Editing a nanobody against thioredoxin

The target is thioredoxin: MGQVLELTENNFDTEVLQSPVPVLVDFWAPWCGPCRMIAPVIEQLAQENPTGVKIGKVNVDDNQRLAAKYRIMSIPTILIFKNGEIVDTFIGVQSKQRLQEAIDRAKSPSQ

The starting nanobody, numbered sequentially along its chain like the target, is: QVQLVESGGGLVQAGGSLRLSCAASGRTFIIADMGWFRQAPGKERESVAAIDWSDGDTHYADSVKGRFTISRDNSKNTVYLQMNSLKPEDTAVYYCAALARPRGNPNIYEIYWGQGTQVTVSS

The two are predicted to dock like this:
């Protein structure tokens, strides 16, 4: 069953940068109302994409160095990683359809 | 864009009280949330309290629950932090923060920070 991974400074390298599949990372904070609005969408994406992609979230309040490394100035911000590199960036509230399309692109072999 | 101006910091004896205010100015933004953060010397910045601008839901750090109260005045775009029963451990620079949506991009919420106000609690 696909679940949203809790990503932290301690596991980001292993779970995201060294991942054999693409990883969608939701940068959020508990005080962020708009972040809470998209949380159900992120959960749905994880459940509907149980293989071929990982879905995770980073609480920027608890992971300030990680947020600074990726220059997170807006929340929510979604980064999609493939082979340790950022391949898509979504700043702000996004529809499920746009995020699913990005997941599908990330799963596709690079041509 | 949103500009945040804090006031109300200062020096206070342990057990005392202070009330911080932060006014947001800007006519082209919709505020989603406002909150207070603090950074003590040699420590990372930490969340203290936050309030949802639409429904008034509040969040507090465990270390301040029961002592600090966040409130808002939507008509003035102002957030307040009432700090009671202050302890030396509350000594820090207190920063106001706002999450706001700019006019030109209705789906993007940017984080704005105030300049900070010093709170010093002496024993």
């Amino acid at each position: 069953m696909g679940q949203v991974l809790e990503l932290t400074e301690n596991n980001f390298d292993t779970e995201v940068l060294q991942s054999p599949v693409p990883v969608l990372v939701d940068f959020w904070a508990p005080w962020c109302g708009p972040c809470r609005m998209i949380a159900p969408v992120i959960e749905q994406l994880a459940q509907e994409n149980p293989t071929g992609v990982k879905i995770g979230k980073v609480n920027v309040d608890d992971n300030q160095r990680l947020a600074a490394k990726y220059r997170i100035m807006s929340i929510p911000t979604i980064l999609i990683f493939k082979n340790g590199e950022i391949v898509d960036t979504f700043i702000g509230v996004q529809s499920k359809q746009r995020l699913q399309e990005a997941i599908d692109r990330a799963k596709s072999p690079s041509q | 864009q949103v500009q945040l101006v804090e006031s109300g910091g200062g020096l206070v004896q342990a057990g005392g009280s202070l009330r911080l205010s932060c006014a947001a100015s800007g006519r082209t933004f919709i505020i989603a949330d406002m909150g207070w953060f603090r950074q003590a010397p040699g420590k990372e910045r930490e969340s203290v309290a936050a309030i949802d601008w639409s429904d008034g839901d509040t969040h507090y750090a465990d270390s301040v629950k029961g002592r600090f109260t966040i409130s808002r005045d939507n008509s003035k775009n102002t957030v307040y932090l009432q700090m009671n029963s202050l302890k030396p451990e509350d000594t820090a620079v207190y920063y106001c923060a706002a999450l706001a949506r700019p006019r030109g991009n209705p789906n993007i919420y940017e984080i704005y920070w105030g300049q900070g106000t010093q709170v010093t609690v002496s024993s």

All structures and outcomes here come from computed predictions of the interface, and no affinity has been measured.

What happens when the binder takes D33Q, A97T and I111G together? In CDR1, D33 rests against the target's W31 and C32 and hydrogen-bonds to the G33 backbone. In CDR3, A97 grazes the target's W31, while I111 lies against W31 and I75 and makes a backbone hydrogen bond with M73. The variant ranks far worse, with no reliable placement on the target, so the starting sequence remains the working design. Glycine removes a hydrophobic side chain and loosens the backbone, which could be costly, but any of the edits may be responsible.

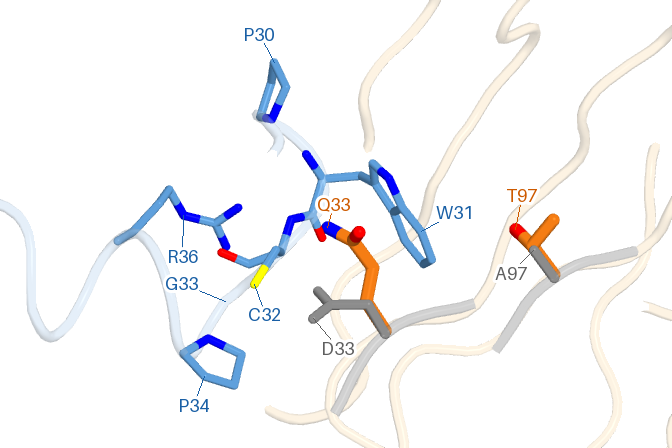
D33Q and A97T, laid onto the earlier pose near target W31, C32 and G33, with old side chains gray, new ones orange and target residues blue. The close-ups each come from a single predicted structure, whose polar contacts are dashed; the text counts only contacts that most of the models share.

How do Y109F and E110R fare in CDR3? Y109 sits against the target's P34 and bonds backbone to backbone with I75, and E110 only brushes M73 and S74. The modelled interface improves, and this becomes the working design. F109 keeps the same contacts without the hydroxyl, and R110 is as peripheral as the glutamate was. A less polar ring may suit the proline, or the charge reversal may help, but the contacts do not say which.

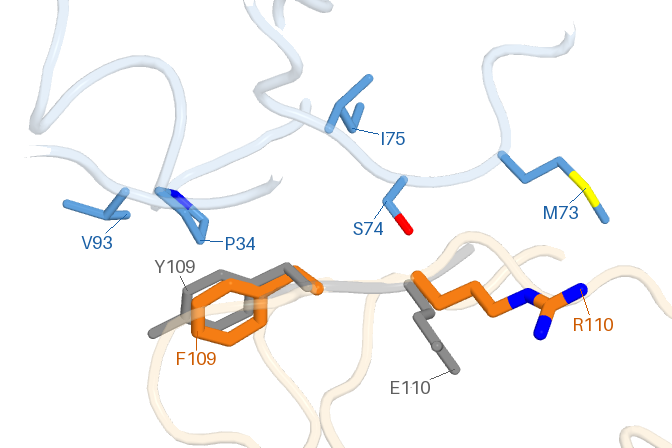
Y109F and E110R beside target P34, M73, S74 and I75.

What about L99Y with R110I? The binder's L99, in CDR3, nestles among the target's W31, C32, P34 and I75, whereas R110 skims M73 and S74. This is a much poorer predicted binder, with no dependable pose, and the edits are dropped. A rigid tyrosine with a polar tip may not fit the nonpolar space that leucine fills, though the loss of arginine could also matter.

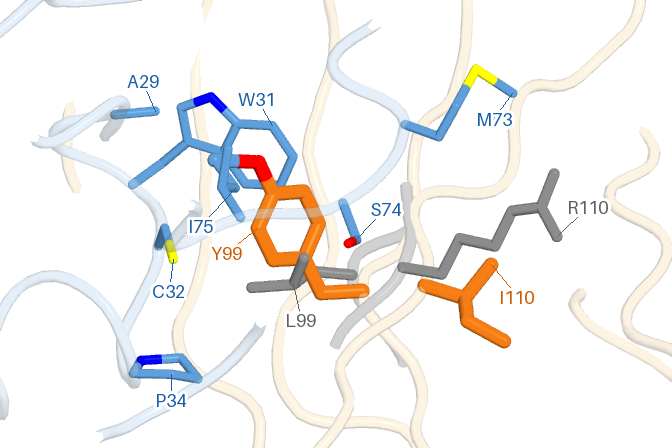
L99Y and R110I with target W31, C32, P34, M73, S74 and I75.

The next step pairs D52F with F109V: how does the interface respond? D52, in CDR2, forms a salt bridge with the target's R36, and the binder's F109 covers P34 while its backbone bonds to I75. The interface deteriorates sharply, leaving no credible binding arrangement, and the working design stands. Phenylalanine cannot supply a negative charge for the arginine, and valine offers the proline less surface than a ring. Either loss could account for the result.

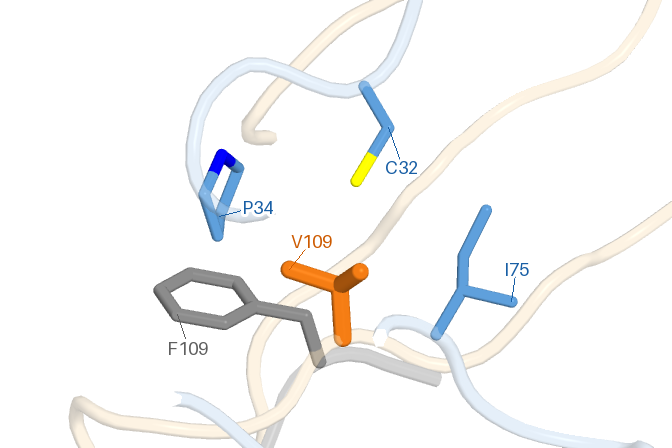
F109V near target C32, P34 and I75.

Where do I108L and I111Y lead? In CDR3, I108 leans on I91 in a target strand, and I111 touches the target's W31, M73 and I75, with its backbone bond to M73. The pair ranks far worse and is set aside, its position on the target now uncertain. Leucine keeps the size of isoleucine but moves the branch point, while tyrosine adds considerable bulk. Crowding beside the target's W31 is a plausible, unproven cause.

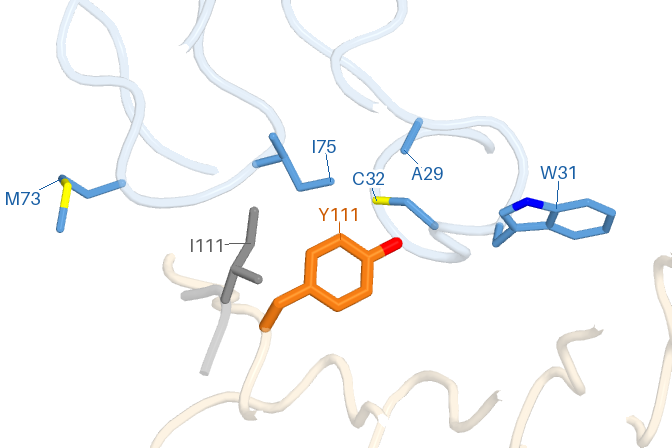
I111Y among target W31, M73 and I75.

What if L99S, I108F and R110F go in together? The binder's L99 contacts the target's W31, C32, P34 and I75, I108 meets I91, and R110 sits at the fringe by M73 and S74. Predicted binding is much poorer, no convincing complex forms, and none of the edits is kept. Serine is small and polar, so it probably leaves the leucine's hydrophobic site unfilled. The new rings may bring problems of their own.

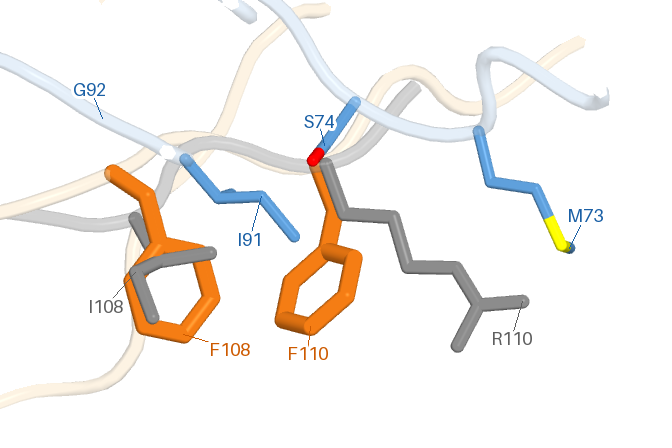
I108F and R110F near target M73, S74, I91 and G92.

How does D33R do alongside I108L? The binder's D33 lies against the target's W31 and C32 and bonds to the G33 backbone, and I108 touches I91. The variant ranks far below the working design, which is retained, and cannot be placed reliably. The target's G33 lies at the start of a helix, where free backbone NH groups typically welcome a carboxylate. A long, positive arginine would suit that spot poorly, especially near the target's R36, although I108L is not cleared of blame.

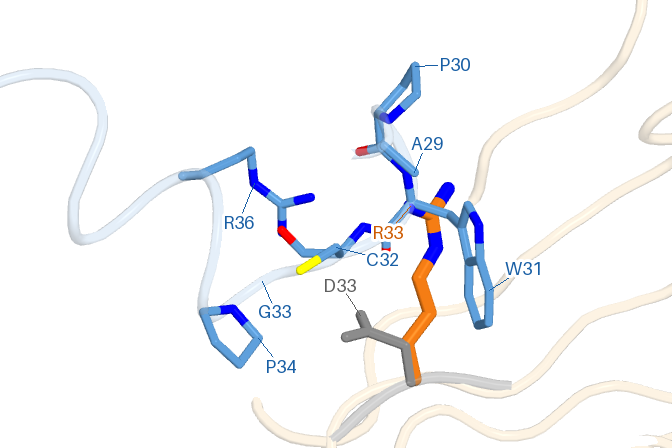
D33R, laid onto the earlier pose near target W31, C32, G33 and R36.

What comes of L99Q, I108L and I111V? On the binder, L99 and I111 share the target's W31 and I75. L99 also reaches C32 and P34, I111 reaches M73, and I108 lies on I91. The modelled interface deteriorates badly and loses any well-defined pose, so the edits are discarded. Glutamine puts a polar amide among nonpolar groups, and valine shortens the neighbouring side chain. Together they may weaken the same hydrophobic patch.

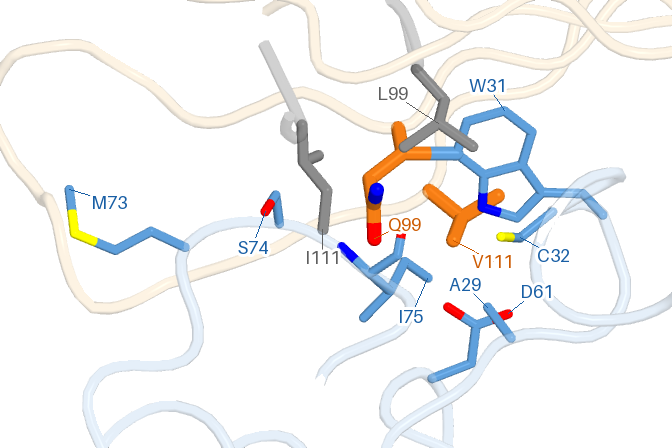
L99Q and I111V with target W31, C32, M73 and I75.

What do W53F in CDR2 and P102S in CDR3 do? Neither original residue is in consistent contact with the target. The result is a better predicted binder, and both edits enter the working design. The new residues also stay clear of the target, while the binder's framework residue F37 picks up a contact with the target's D61, one also seen in the starting design. A smaller ring or a more flexible loop might let the nanobody settle differently, but the contacts offer no direct explanation.

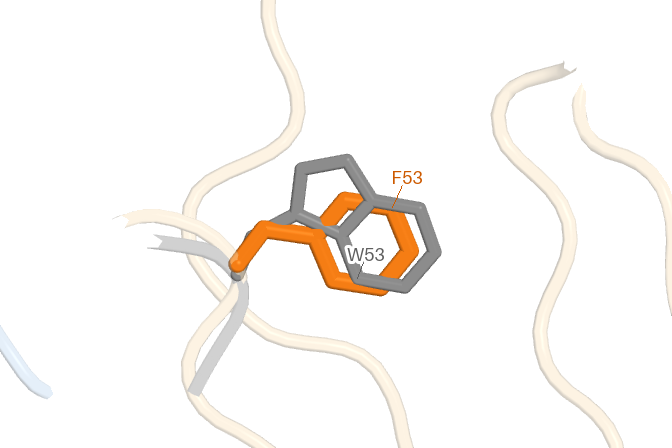
W53F, with no target residue close enough to be drawn.

How does the combination of D52S, I108D and I111L compare? The binder's D52 pairs with the target's R36, I108 touches I91, and I111 lies against W31, M73 and I75. It ranks far worse and is not carried forward, though this time there is a pose to inspect. S52 merely grazes the target's R36, so the salt bridge is gone. D108 still meets I91 and adds a hydrogen bond to S74. L111 keeps W31, I75 and the backbone bond to M73, but no longer nestles against that methionine. Elsewhere, the binder's H59 comes up against the target's W31. The new contacts apparently cannot offset the losses, or the cost of a charge beside the nonpolar I91.

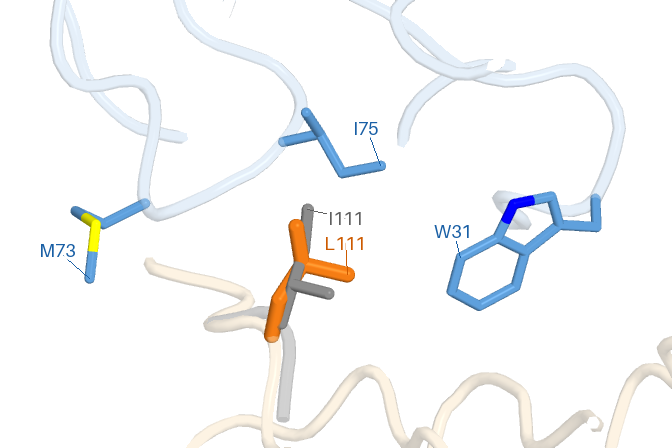
I111L beside target W31, M73 and I75.

What is the effect of A97N with L99G? In the working design, A97 now sits against the target's W31, and L99 spans W31, C32, P34 and I75. The variant is a far poorer predicted binder with no trustworthy pose, and it is left behind. Glycine would leave a hollow where the leucine was, and asparagine brings a larger, polar group up to the tryptophan. Both could undermine the fit around that ring.

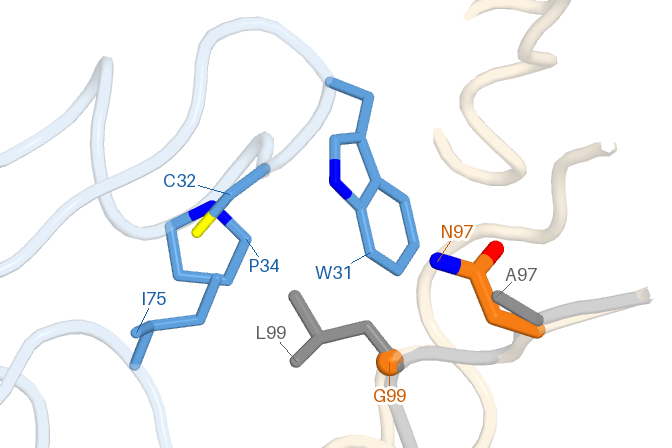
L99G and A97N, laid onto the earlier pose near target W31, C32, P34 and I75.

And L99I with N107F? The binder's L99 touches the target's W31, C32, P34 and I75, while N107, also in CDR3, makes a backbone hydrogen bond with V93. This step ranks worse, so the working design is unchanged. I99 keeps W31, C32 and I75 but loses P34, and F107 preserves the bond to V93. The binder's I111 also slips off the target's W31, despite gains elsewhere: a salt bridge from binder E44 to target R65, and a hydrogen bond from the binder's F109 backbone to S74. Isoleucine seems to come closer than the other replacements for L99, but its different branching may disturb the fit. N107F could contribute too.

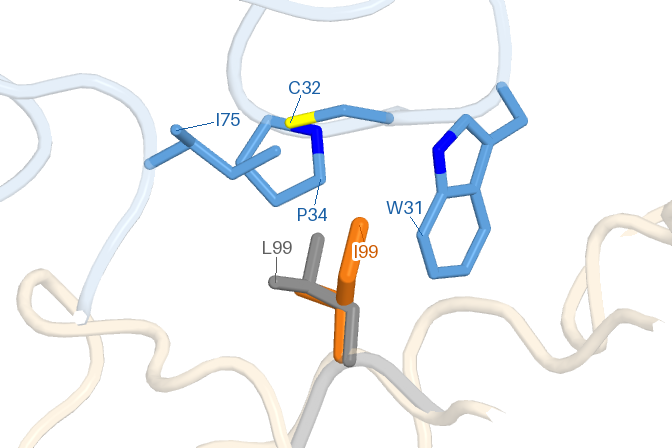
L99I among target W31, C32, P34 and I75.

How does the design take to L99F and R110W? The binder's L99 fills the space by the target's W31, C32, P34 and I75, and R110 makes only glancing contact with M73 and S74. The modelled interface deteriorates greatly, with no settled placement, and neither edit stays. Phenylalanine is as nonpolar as leucine, so if position 99 is the cause, shape and size matter as well as hydrophobicity. The bulky tryptophan is another candidate.

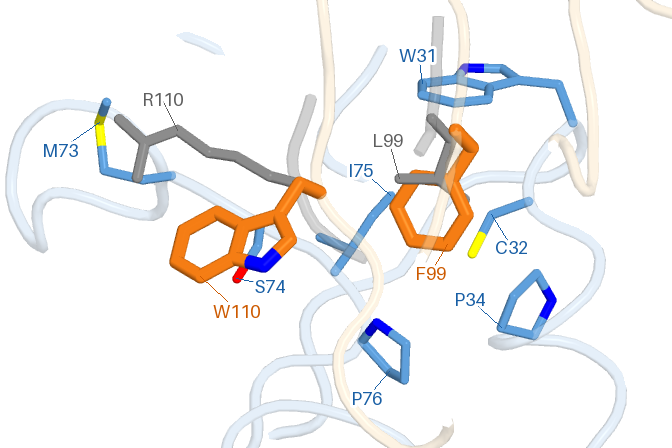
L99F and R110W near target W31, P34, M73, S74 and I75.

What follows from D33Y, A97Y and F109V? The binder's D33 and A97 both touch the target's W31, with D33 also meeting C32 and bonding to G33. The binder's F109 lies over P34 and bonds to the I75 backbone. This set ranks far worse, yields no reliable complex and is dropped. Large rings in place of small side chains may crowd the target's W31, while valine again takes the ring away from P34.

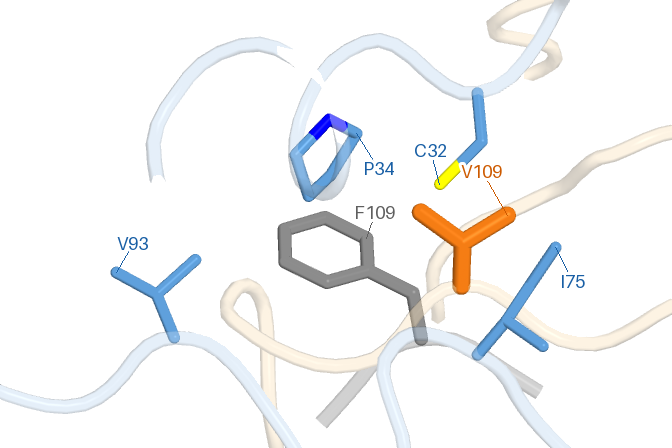
F109V beside target P34, I75 and V93.

What about A32S, S54N and N105Q, one in each CDR? The binder's A32 rests on the target's P34, and S54 and N105 have no lasting contact with the target. The variant ranks better and takes over as the working design. S32 only brushes P34, and N54 and Q105 remain out of contact. Meanwhile, the binder's N107 adds a side-chain hydrogen bond to the target's V93 backbone. A small shift in CDR3 may explain the gain, but no single edit can be credited.

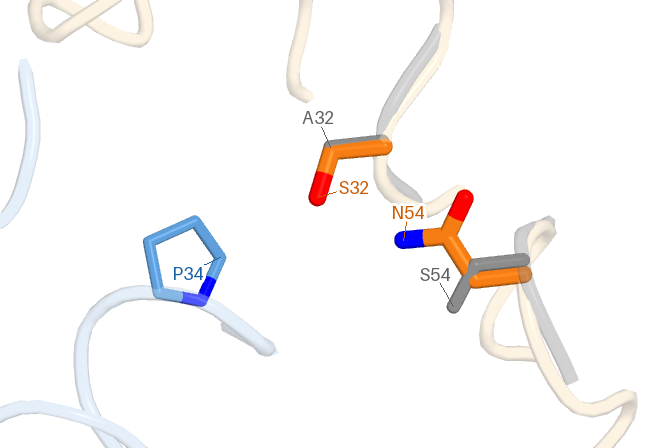
A32S and S54N, with target P34.

What happens with D33P and F109Y? The binder's D33 holds its place at the target's W31, C32 and G33, and F109 touches P34 and now V93 as well, with its backbone bonded to I75. Predicted binding becomes much poorer, the pose is no longer dependable, and the working design is kept. Tyrosine at 109 was compatible with a pose in the starting design, so suspicion falls mainly on proline, which removes the carboxylate and constrains the backbone.

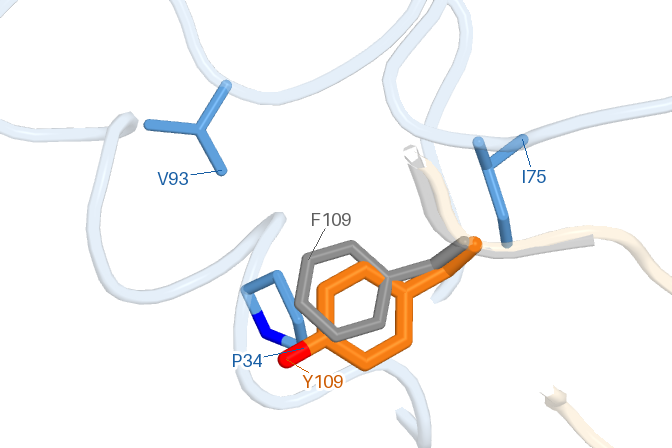
F109Y near target P34, I75 and V93.

The best design overall carries A32S, W53F, S54N, P102S, N105Q, Y109F and E110R. It ranks far better than the start, and its interface is predicted with confidence: QVQLVESGGGLVQAGGSLRLSCAASGRTFIISDMGWFRQAPGKERESVAAIDFNDGDTHYADSVKGRFTISRDNSKNTVYLQMNSLKPEDTAVYYCAALARSRGQPNIFRIYWGQGTQVTVSS

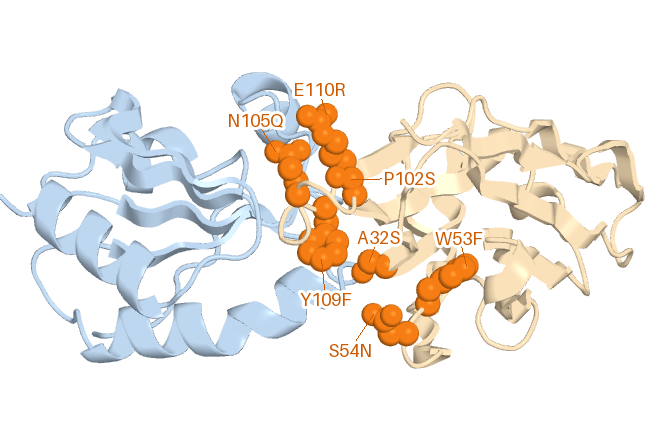
The final complex, with the target pale blue, the binder pale orange and side chains that differ from the start as orange spheres.

Against thioredoxin, the predictions favor a closely fitted, nonpolar surface around the target's W31, C32, P34 and I75. The binder supplies it with leucine at 99, isoleucine at 111 and an aromatic ring at 109, where the best design has phenylalanine. The binder's F37 and the small A50 and A97 complete the surroundings of the tryptophan, while I108 covers the target's I91.

The favored polar contacts are an aspartate at binder position 33 for the target's G33 backbone and another at 52 for R36. CDR3 positions 107, 109 and 111 make backbone hydrogen bonds with the target's V93, I75 and M73, and the binder's R45 backbone bonds to Q64.

The predictions argue against removing either aspartate, making position 99 polar, tiny or aromatic, shrinking 109 to valine, or replacing the isoleucines at 108 and 111. Since edits always came in groups, these cautions are inferences, with the broadest support at 33 and 99. The favored designs keep the central contacts and vary mostly the residues at the rim or away from the target.